Client: The target is a PRD domain-containing protein from Bacilli, possibly a single domain of it: MDYAKLVGGVADIVKYELKIDFDIEGVHYQRFITHLKFFIQRYFDGKMINENDDGLFEQIAILYPKALAVAYKAKEYIEILYETKINKEEITYLTVHINRLMSNNNIHDKEINDNKK

The starting binder is an antibody Fv: VH: EVQLQESGPSLVKPSQTLSLTCSVTGDDVTSNNWSWIRKFPGNKLEYMGYINTFGLAKYHPSLKSRISITRDTSKNQHYLQLSSVTTEDTATYYCANLDYGYWGEGTLVTVSA VL: DIVLTQSPATLSVTPGDSVSLSCRASQSVDNYLHWYQQKSHESPRLLIKYSSELASGIPSRFSGSGSGTDFTLSINSVETEDFGMYFCQQDLRYPTTFGGGTKLEIK

The predicted pose of the binder on its target:
């Protein structure tokens, strides 16, 4: 198992989709990478988050559609390489952390929040 | 609305390569995952594989040595190639987007000498 | 591969009857179990996603239940348009797999 490569690959997808250069010295980048590593470890251990949080995914999809789209690209990257489908709860987890990274890089203006109905 | 249409020969000889085209309308072929599924006589469905939005394909392990799924973005099409066919490959072949439940009409391919 | 076993293979009913179709997985698929209908000479039609979620445009007489390994599709008051094949599908583990189907036919 070489999840350092997988962590790096997912981080590259996030960077590419959001067009950001990470501040690798920043606490926010390091926090994102830490959460990504925990997610990938759970995935390989067969211990994905499986507690449904009463519509949290649906709320996150409404609130953070760009972060969700980036999380889906990461999902595609992982699933082409491995057999287990990444569940809705883990996509929610990843979306939350991508959104935090976006906010810490000032990607939370009209383009992020332009989900008007 | 998204529509999927399979096309290709209905008769293929043993040992040849089966080649099918899926034409996509109402969506961009690069915007979704596109799968191939076949239904054997007797109503048994078999998932064959898919191509993702990156253009990367993943195949059912039992078919991995003889299957290829590709796309042509300029024609908005994706393709199935299955080499070294036998009569056991006789089936109705569907292209589909399984995330949204969109299926083509299906095309019967008979493998016979 | 995860094997899905559907029962019964054939179910003969009169319009107006209520029926239940079973799908059992060889290992847990959590709620990643979907149901399709396929009528003669038609492509499959998604009915239920994630065990119990009614797909868009599907009549409320269809419902689904279950989690883990045992799943049920229910049709309350079968209509003449409901006759055909019903398949379950799991997509928790690659490759996605389908059940052998249940044929719903008129008695």
């Amino acid at each position: 198992m070489d999840y350092a490569k997988l962590v790096g690959g997912v981080a590259d997808i996030v960077k590419y989709e959001l067009k950001i250069d990470f501040d690798i010295e920043g606490v926010h980048y390091q926090r994102f990478i830490t959460h990504l590593k925990f997610f990938i470890q759970r995935y390989f251990d067969g211990k994905m988050i499986n507690e449904n949080d009463d519509g949290l995914f649906e709320q996150i999809a409404i609130l953070y559609p760009k972060a969700l789209a980036v999380a889906y690209k990461a999902k595609e990257y992982i699933e082409i390489l491995y057999e287990t489908k990444i569940n809705k709860e883990e996509i929610t987890y990843l979306t939350v952390h991508i959104n935090r990274l976006m906010s810490n890089n000032n990607i939370h203006d009209k383009e992020i929040n332009d989900n008007k109905k | 609305e998204v529509q999927l249409q399979e096309s290709g020969p209905s008769l293929v000889k043993p040992s040849q390569t089966l080649s099918l085209t899926c034409s996509v309308t109402g969506d961009d072929v690069t915007s979704n995952n596109w799968s191939w599924i076949r239904k054997f006589p007797g109503n048994k469905l078999e998932y064959m594989g898919y191509i993702n939005t990156f253009g990367l394909a993943k195949y059912h392990p039992s078919l991995k040595s003889r299957i290829s799924i590709t796309r042509d973005t300029s024609k908005n099409q994706h393709y199935l190639q299955l080499s070294s066919v036998t009569t056991e490959d006789t089936a109705t072949y569907y292209c589909a987007n399984l995330d949204y439940g969109y299926w083509g009409e299906g095309t019967l391919v008979t493998v016979s000498a | 591969d995860i094997v899905l076993t559907q029962s019964p293979a054939t179910l003969s009913v009169t319009p107006g009857d209520s029926v239940s179709l079973s799908c059992r997985a060889s290992q847990s698929v959590d709620n990643y179990l979907h149901w399709y209908q396929q009528k003669s000479h038609e492509s499959p039609r998604l009915l239920i996603k994630y065990s119990s979620e009614l797909a868009s445009g599907i009549p409320s007489r269809f419902s689904g239940s279950g989690s883990g390994t045992d799943f049920t599709l229910s049709i309350n008051s079968v209509e003449t348009e409901d006759f055909g094949m019903y398949f379950c599908q799991q997509d928790l583990r690659y490759p996605t797999t389908f059940g052998g189907g249940t044929k719903l036919e008129i008695k």

Where do they meet?

Consultant: Numbering runs sequentially along each chain; binder residues carry VH or VL, and the rest are the target's. CDR-H2 lies against a helical stretch presenting K73, E76 and I80. CDR-L3 follows the adjoining loop, E83 to K85, with CDR-L1 beside K85 and N87. All structures and outcomes here are computed, not measured. Each trial is compared with the reference, the best design so far.

Client: In the first trial, does VH Y50R push predicted affinity up or down?

Consultant: Down, sharply. This CDR-H2 tyrosine rests against target I80, and with arginine no reliable pose emerges. A flexible, charged side chain is probably a poor partner for that hydrophobic spot.

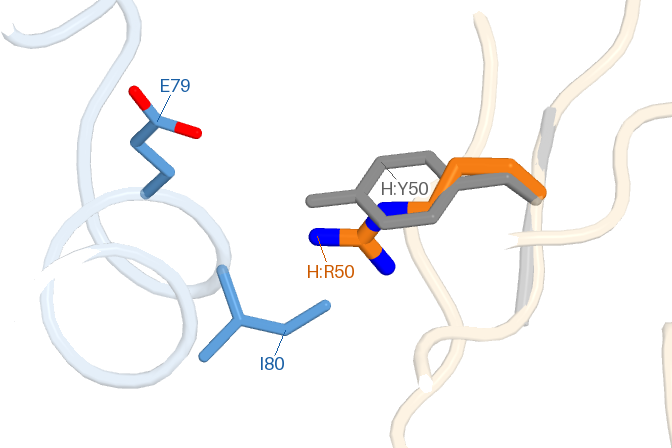
VH Y50R, laid onto the earlier pose, near target E79 and I80, with the old side chain gray, the new one orange and target residues blue. In every panel, a dashed line is a polar contact in that particular model; the text goes by what most predictions agree on, which may be fewer bonds.

Client: Does VL L92F make the modelled binder less effective?

Consultant: No, about equally effective. This CDR-L3 position hydrogen-bonds to target K85 backbone to backbone, which either residue can do. The ring adds contact with T84, and VH K58 gains a salt bridge to E83, without evident benefit.

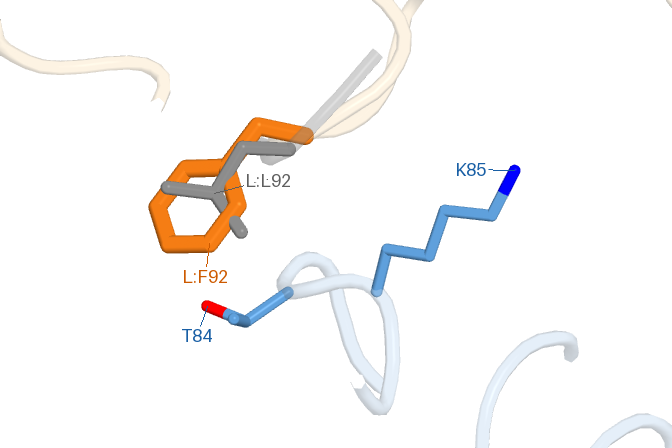
VL L92F beside target T84 and K85.

Client: Would a variant with VH L56V, VL D91V and VL R93Y be expected to bind less well than the reference?

Consultant: Yes, far less well, with no dependable pose. The original residues supply, respectively, packing on target I80, a salt bridge to K85 and a hydrogen bond to T84. Valine cannot pair with lysine's charge, a plausible cost, but the three edits cannot be judged separately.

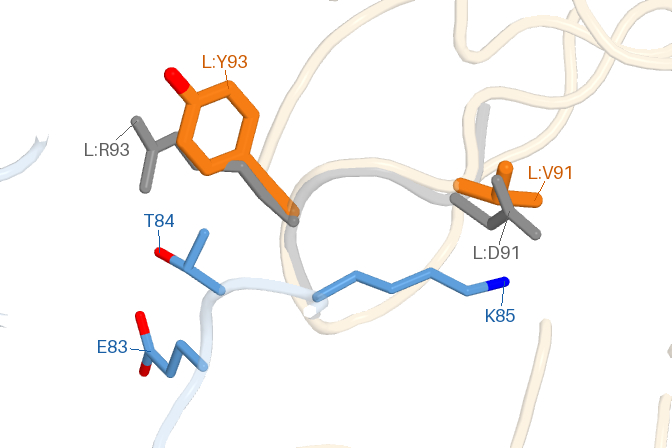
VL R93Y and VL D91V, laid onto the earlier pose, near target E83, T84 and K85.

Client: True or false: VL Y94G boosts predicted affinity.

Consultant: False; it falls. The tyrosine lies against target E83 and shares a backbone hydrogen bond with it, whereas glycine hardly reaches it, even though VH K58 picks up a salt bridge there. A side chain may help both by covering E83 and by steadying CDR-L3.

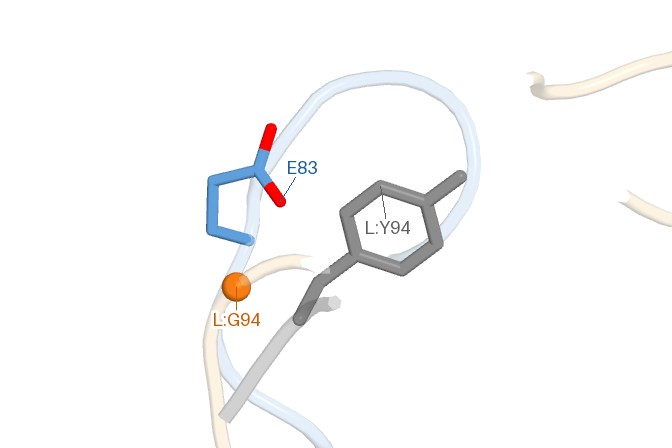
VL Y94G beside target E83.

Client: Is it true that VH N52S leaves computed binding unaffected?

Consultant: Yes, essentially. Asparagine only grazes target E76 and I80. Serine settles against I80, while VH F54 reaches Y77 and VH K58 hydrogen-bonds to the I80 backbone, but the added contacts bring no clear gain.

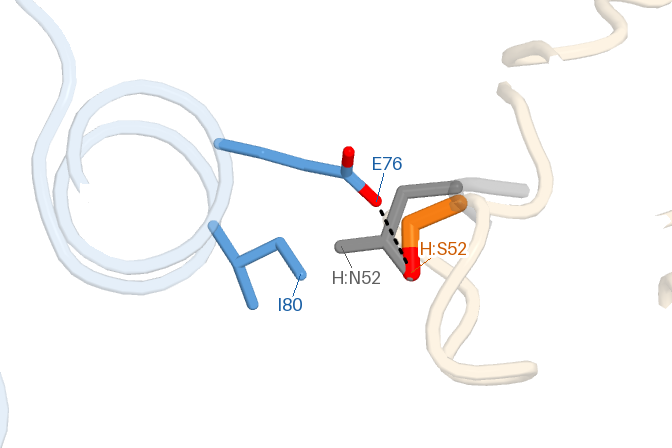
VH N52S near target E76 and I80.

Client: Which way does VH N33D move predicted affinity?

Consultant: Neither way, it seems. This CDR-H1 asparagine just brushes target E76. Aspartate puts a like charge nearby, which would ordinarily repel, yet is tolerated, perhaps because the position is peripheral.

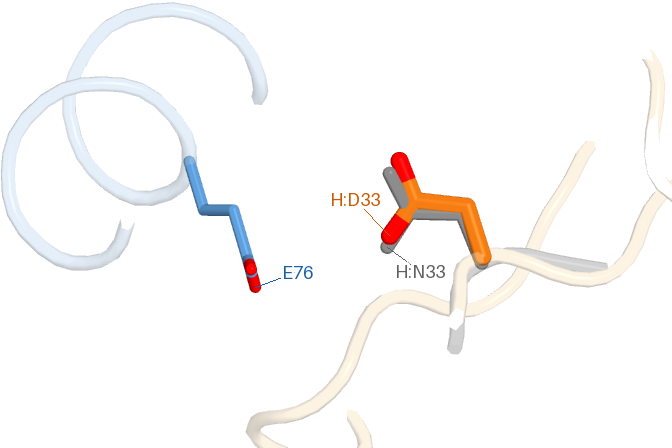
VH N33D near target E76.

Client: Does VH Y50V weaken the binder in the model?

Consultant: Yes, it does. Tyrosine's contact with target I80 disappears, and valine finds no lasting replacement. Hydrophobicity alone appears insufficient; the side chain also needs reach.

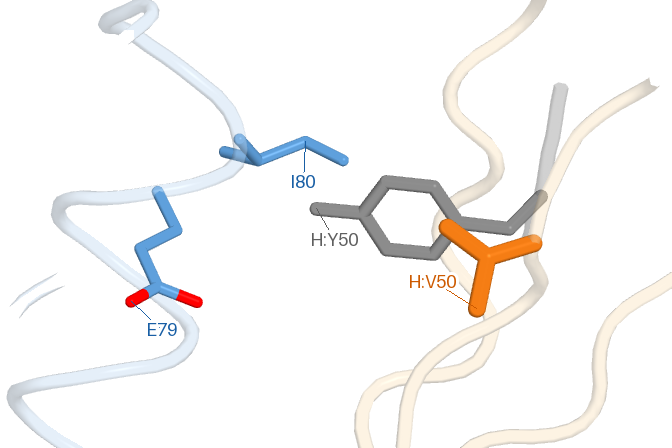
VH Y50V near target E79 and I80.

Client: Would the VH F54I variant be predicted to trail the reference?

Consultant: No, it binds about as well. Phenylalanine lies across target K73 and E76, while isoleucine keeps only K73. An aromatic ring seems dispensable at this CDR-H2 position.

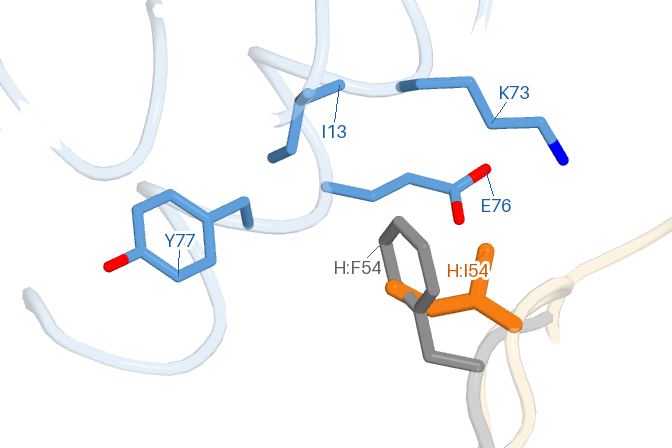
VH F54I among target I13, K73, E76 and Y77.

Client: True or false: VH T53F raises modelled affinity.

Consultant: False; it drops steeply, and the pose becomes uncertain. Threonine nestles against target E76, hydrogen-bonding to it and K73, with a backbone bond to E76 as well. Phenylalanine lacks the hydroxyl and is probably too bulky for this close polar fit.

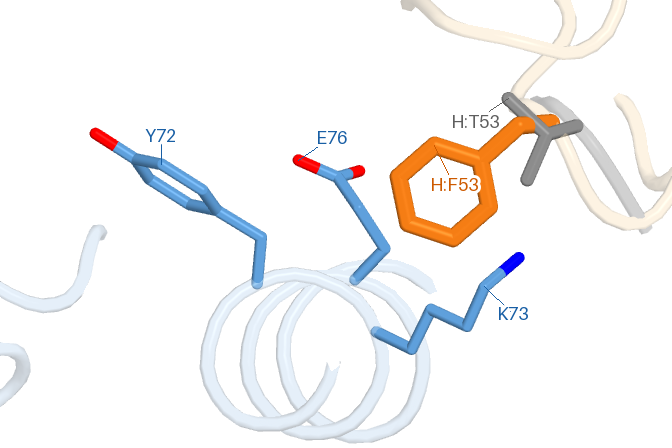
VH T53F near target Y72, K73 and E76.

Client: Is predicted binding unchanged by VH F54H?

Consultant: Yes, more or less. Histidine keeps phenylalanine's packing on target K73 and forms hydrogen bonds to K73 and E76, but VH T53 loses its own bond to K73. The gain and loss may cancel.

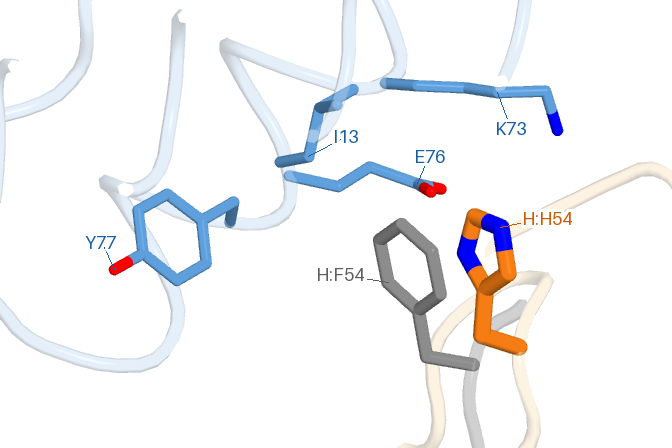
VH F54H among target I13, K73, E76 and Y77.

Client: What is your view of VH Y50W, VL L92Q and VL Y94W together: predicted affinity up or down?

Consultant: Down. The packing on target I80 and E83 persists, as do the backbone bonds to E83 and K85, and VL R93 adds contact with E83. These contacts don't explain the decline, and no single edit can be blamed. The starting design is still the reference.

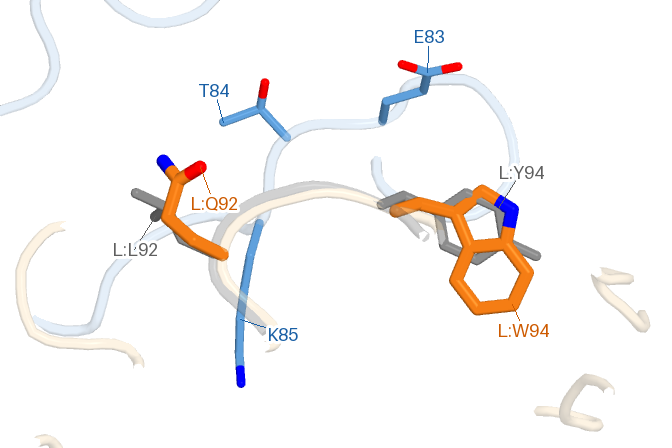
VL L92Q and VL Y94W along target E83, T84 and K85.

Client: Does VL Y94F render the binder less effective in the prediction?

Consultant: No, more effective, and it becomes the reference. Phenylalanine preserves both the packing and the backbone bond at target E83, while neighbouring VL R93 gains a salt bridge to that glutamate. The ring seems to be the useful part, and dropping the hydroxyl may let the charges pair.

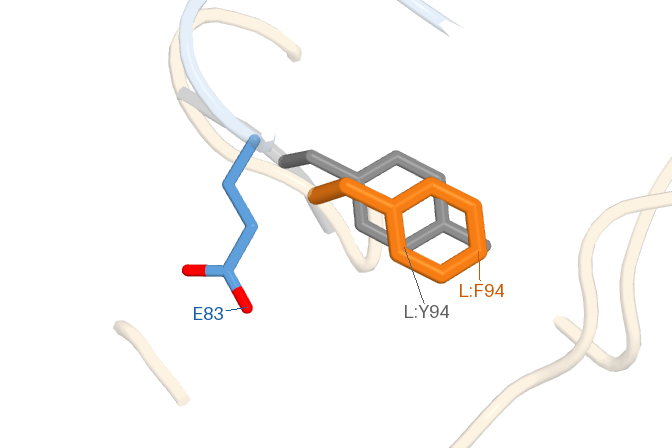
VL Y94F beside target E83.

Client: Would adding VH F54L, VH L56M and VH A57S be expected to leave it binding less well?

Consultant: No, better, so all three carry forward. VH L54 retains target K73 and E76 and adds Y77, VH M56 keeps the contact with I80, and VH S57, like alanine, only skims I80. VH N52 now leans on E76, while VL Y32 loses N87. Flexible hydrophobic side chains may fit the helix more closely, though the credit belongs to the set.

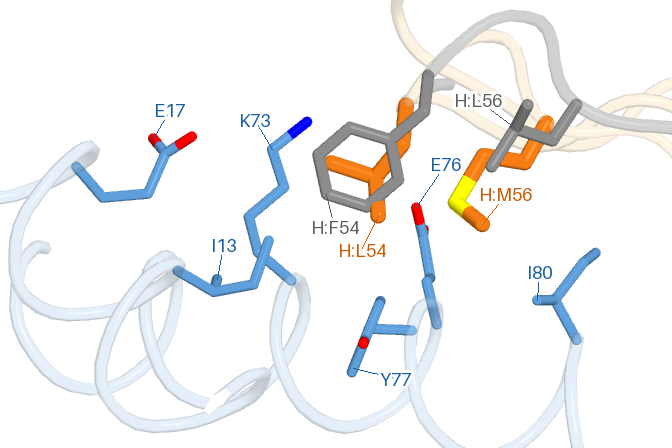
VH F54L and VH L56M near target I13, E17, K73, E76, Y77 and I80.

Client: True or false: VH L54I, VL Y32P and VL D91E together improve computed affinity.

Consultant: False; it declines. Isoleucine keeps target K73 but gives up E76 and Y77, and proline in CDR-L1 loses tyrosine's contact with K85. Glutamate maintains the salt bridge to K85, and VL E53 gains one to K88. Lost packing may outweigh that gain, but which loss matters is unresolved.

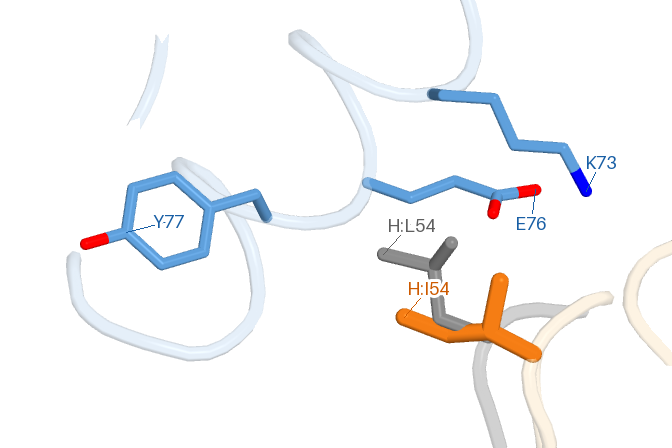
VH L54I near target K73, E76 and Y77.

Client: Is it true that VH Y50F, VH T53S and VL F94D leave predicted binding unaffected?

Consultant: No, it drops a long way. VH F50 still meets target I80. Serine keeps the side-chain bonds to K73 and E76, but loses threonine's packing and backbone bond at E76. VL D94 retains its contacts with E83 while setting one acid beside another. Either the looser fit or the charge could contribute; this trial cannot separate the edits.

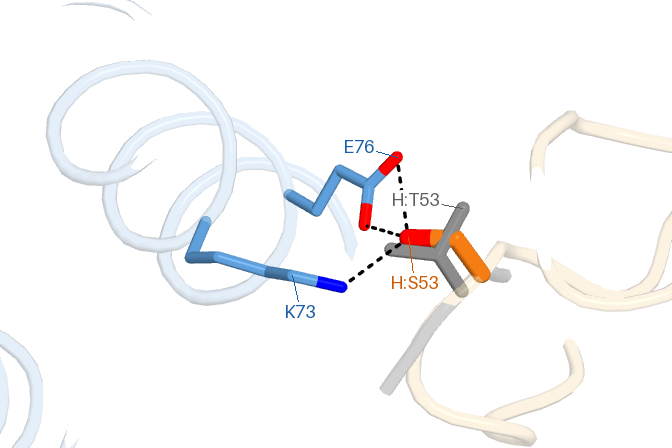
VH T53S beside target K73 and E76.

Client: Does VL Y32Q send modelled affinity up or down?

Consultant: Neither, apparently. Tyrosine rests on target K85, whereas glutamine makes only glancing contact with K85 and N87. That ring seems to contribute little, and the reference stays.

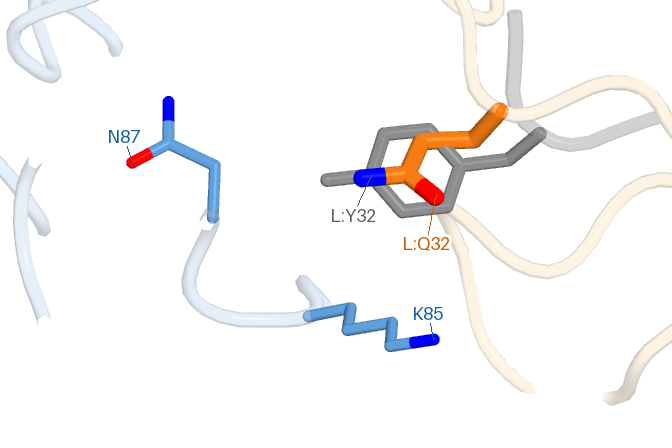
VL Y32Q near target K85 and N87.

Client: Does VH N33A make the binder less effective, as predicted?

Consultant: No, the prediction is more effective, and the edit is kept. Asparagine's faint contact with target E76 goes, and alanine makes no persistent contact, so the contacts don't explain the gain. Removing a polar group with no good partner is one possibility.

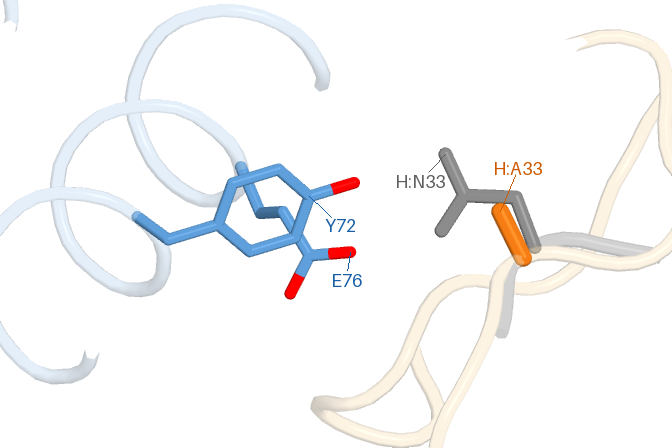
VH N33A near target Y72 and E76.

Client: Which design comes out best overall?

Consultant: The one combining VH N33A, F54L, L56M and A57S with VL Y94F. It is predicted to bind far better than the start, with a confidently modelled interface: VH: EVQLQESGPSLVKPSQTLSLTCSVTGDDVTSNAWSWIRKFPGNKLEYMGYINTLGMSKYHPSLKSRISITRDTSKNQHYLQLSSVTTEDTATYYCANLDYGYWGEGTLVTVSA VL: DIVLTQSPATLSVTPGDSVSLSCRASQSVDNYLHWYQQKSHESPRLLIKYSSELASGIPSRFSGSGSGTDFTLSINSVETEDFGMYFCQQDLRFPTTFGGGTKLEIK

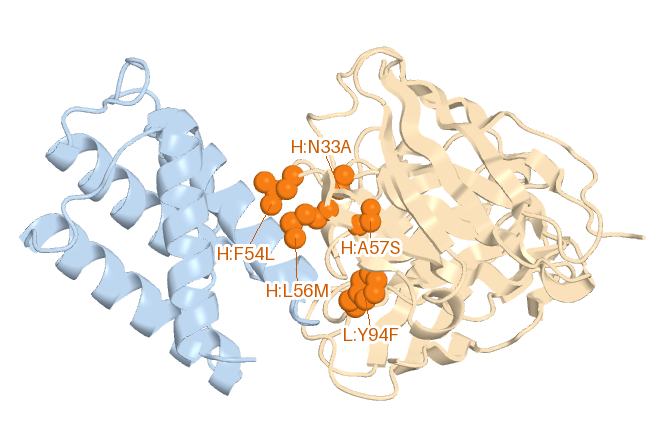
The final complex, with the target pale blue, the binder pale orange and side chains that differ from the start as orange spheres.

Client: So what does this target want from a binder?

Consultant: On the helix, the predictions favor an aromatic residue at VH 50 that reaches target I80, with tyrosine the best supported, and a small hydroxyl-bearing threonine at VH 53 for K73 and E76. VH 54 accepts varied side chains; leucine there and methionine at VH 56, adopted alongside VH S57, cover Y77 and I80. VH K58 bonds to the backbone of E79 and Y82, though it is never varied, and alanine is preferred at VH 33.

Along the loop, they favor backbone pairing from VL 92 and VL 94 to target K85 and E83, with phenylalanine at VL 94. The best design also matches charges, VL D91 to K85 and VL R93 to E83, although neither is tested alone. VH 52, VL 32 and VL 92 each tolerate a substitution.

The predictions argue against arginine or a short side chain at VH 50, bulk at VH 53 and glycine at VL 94. An acid at VL 94 and loss of the acid at VL 91 are suspect too, on evidence from combined edits only.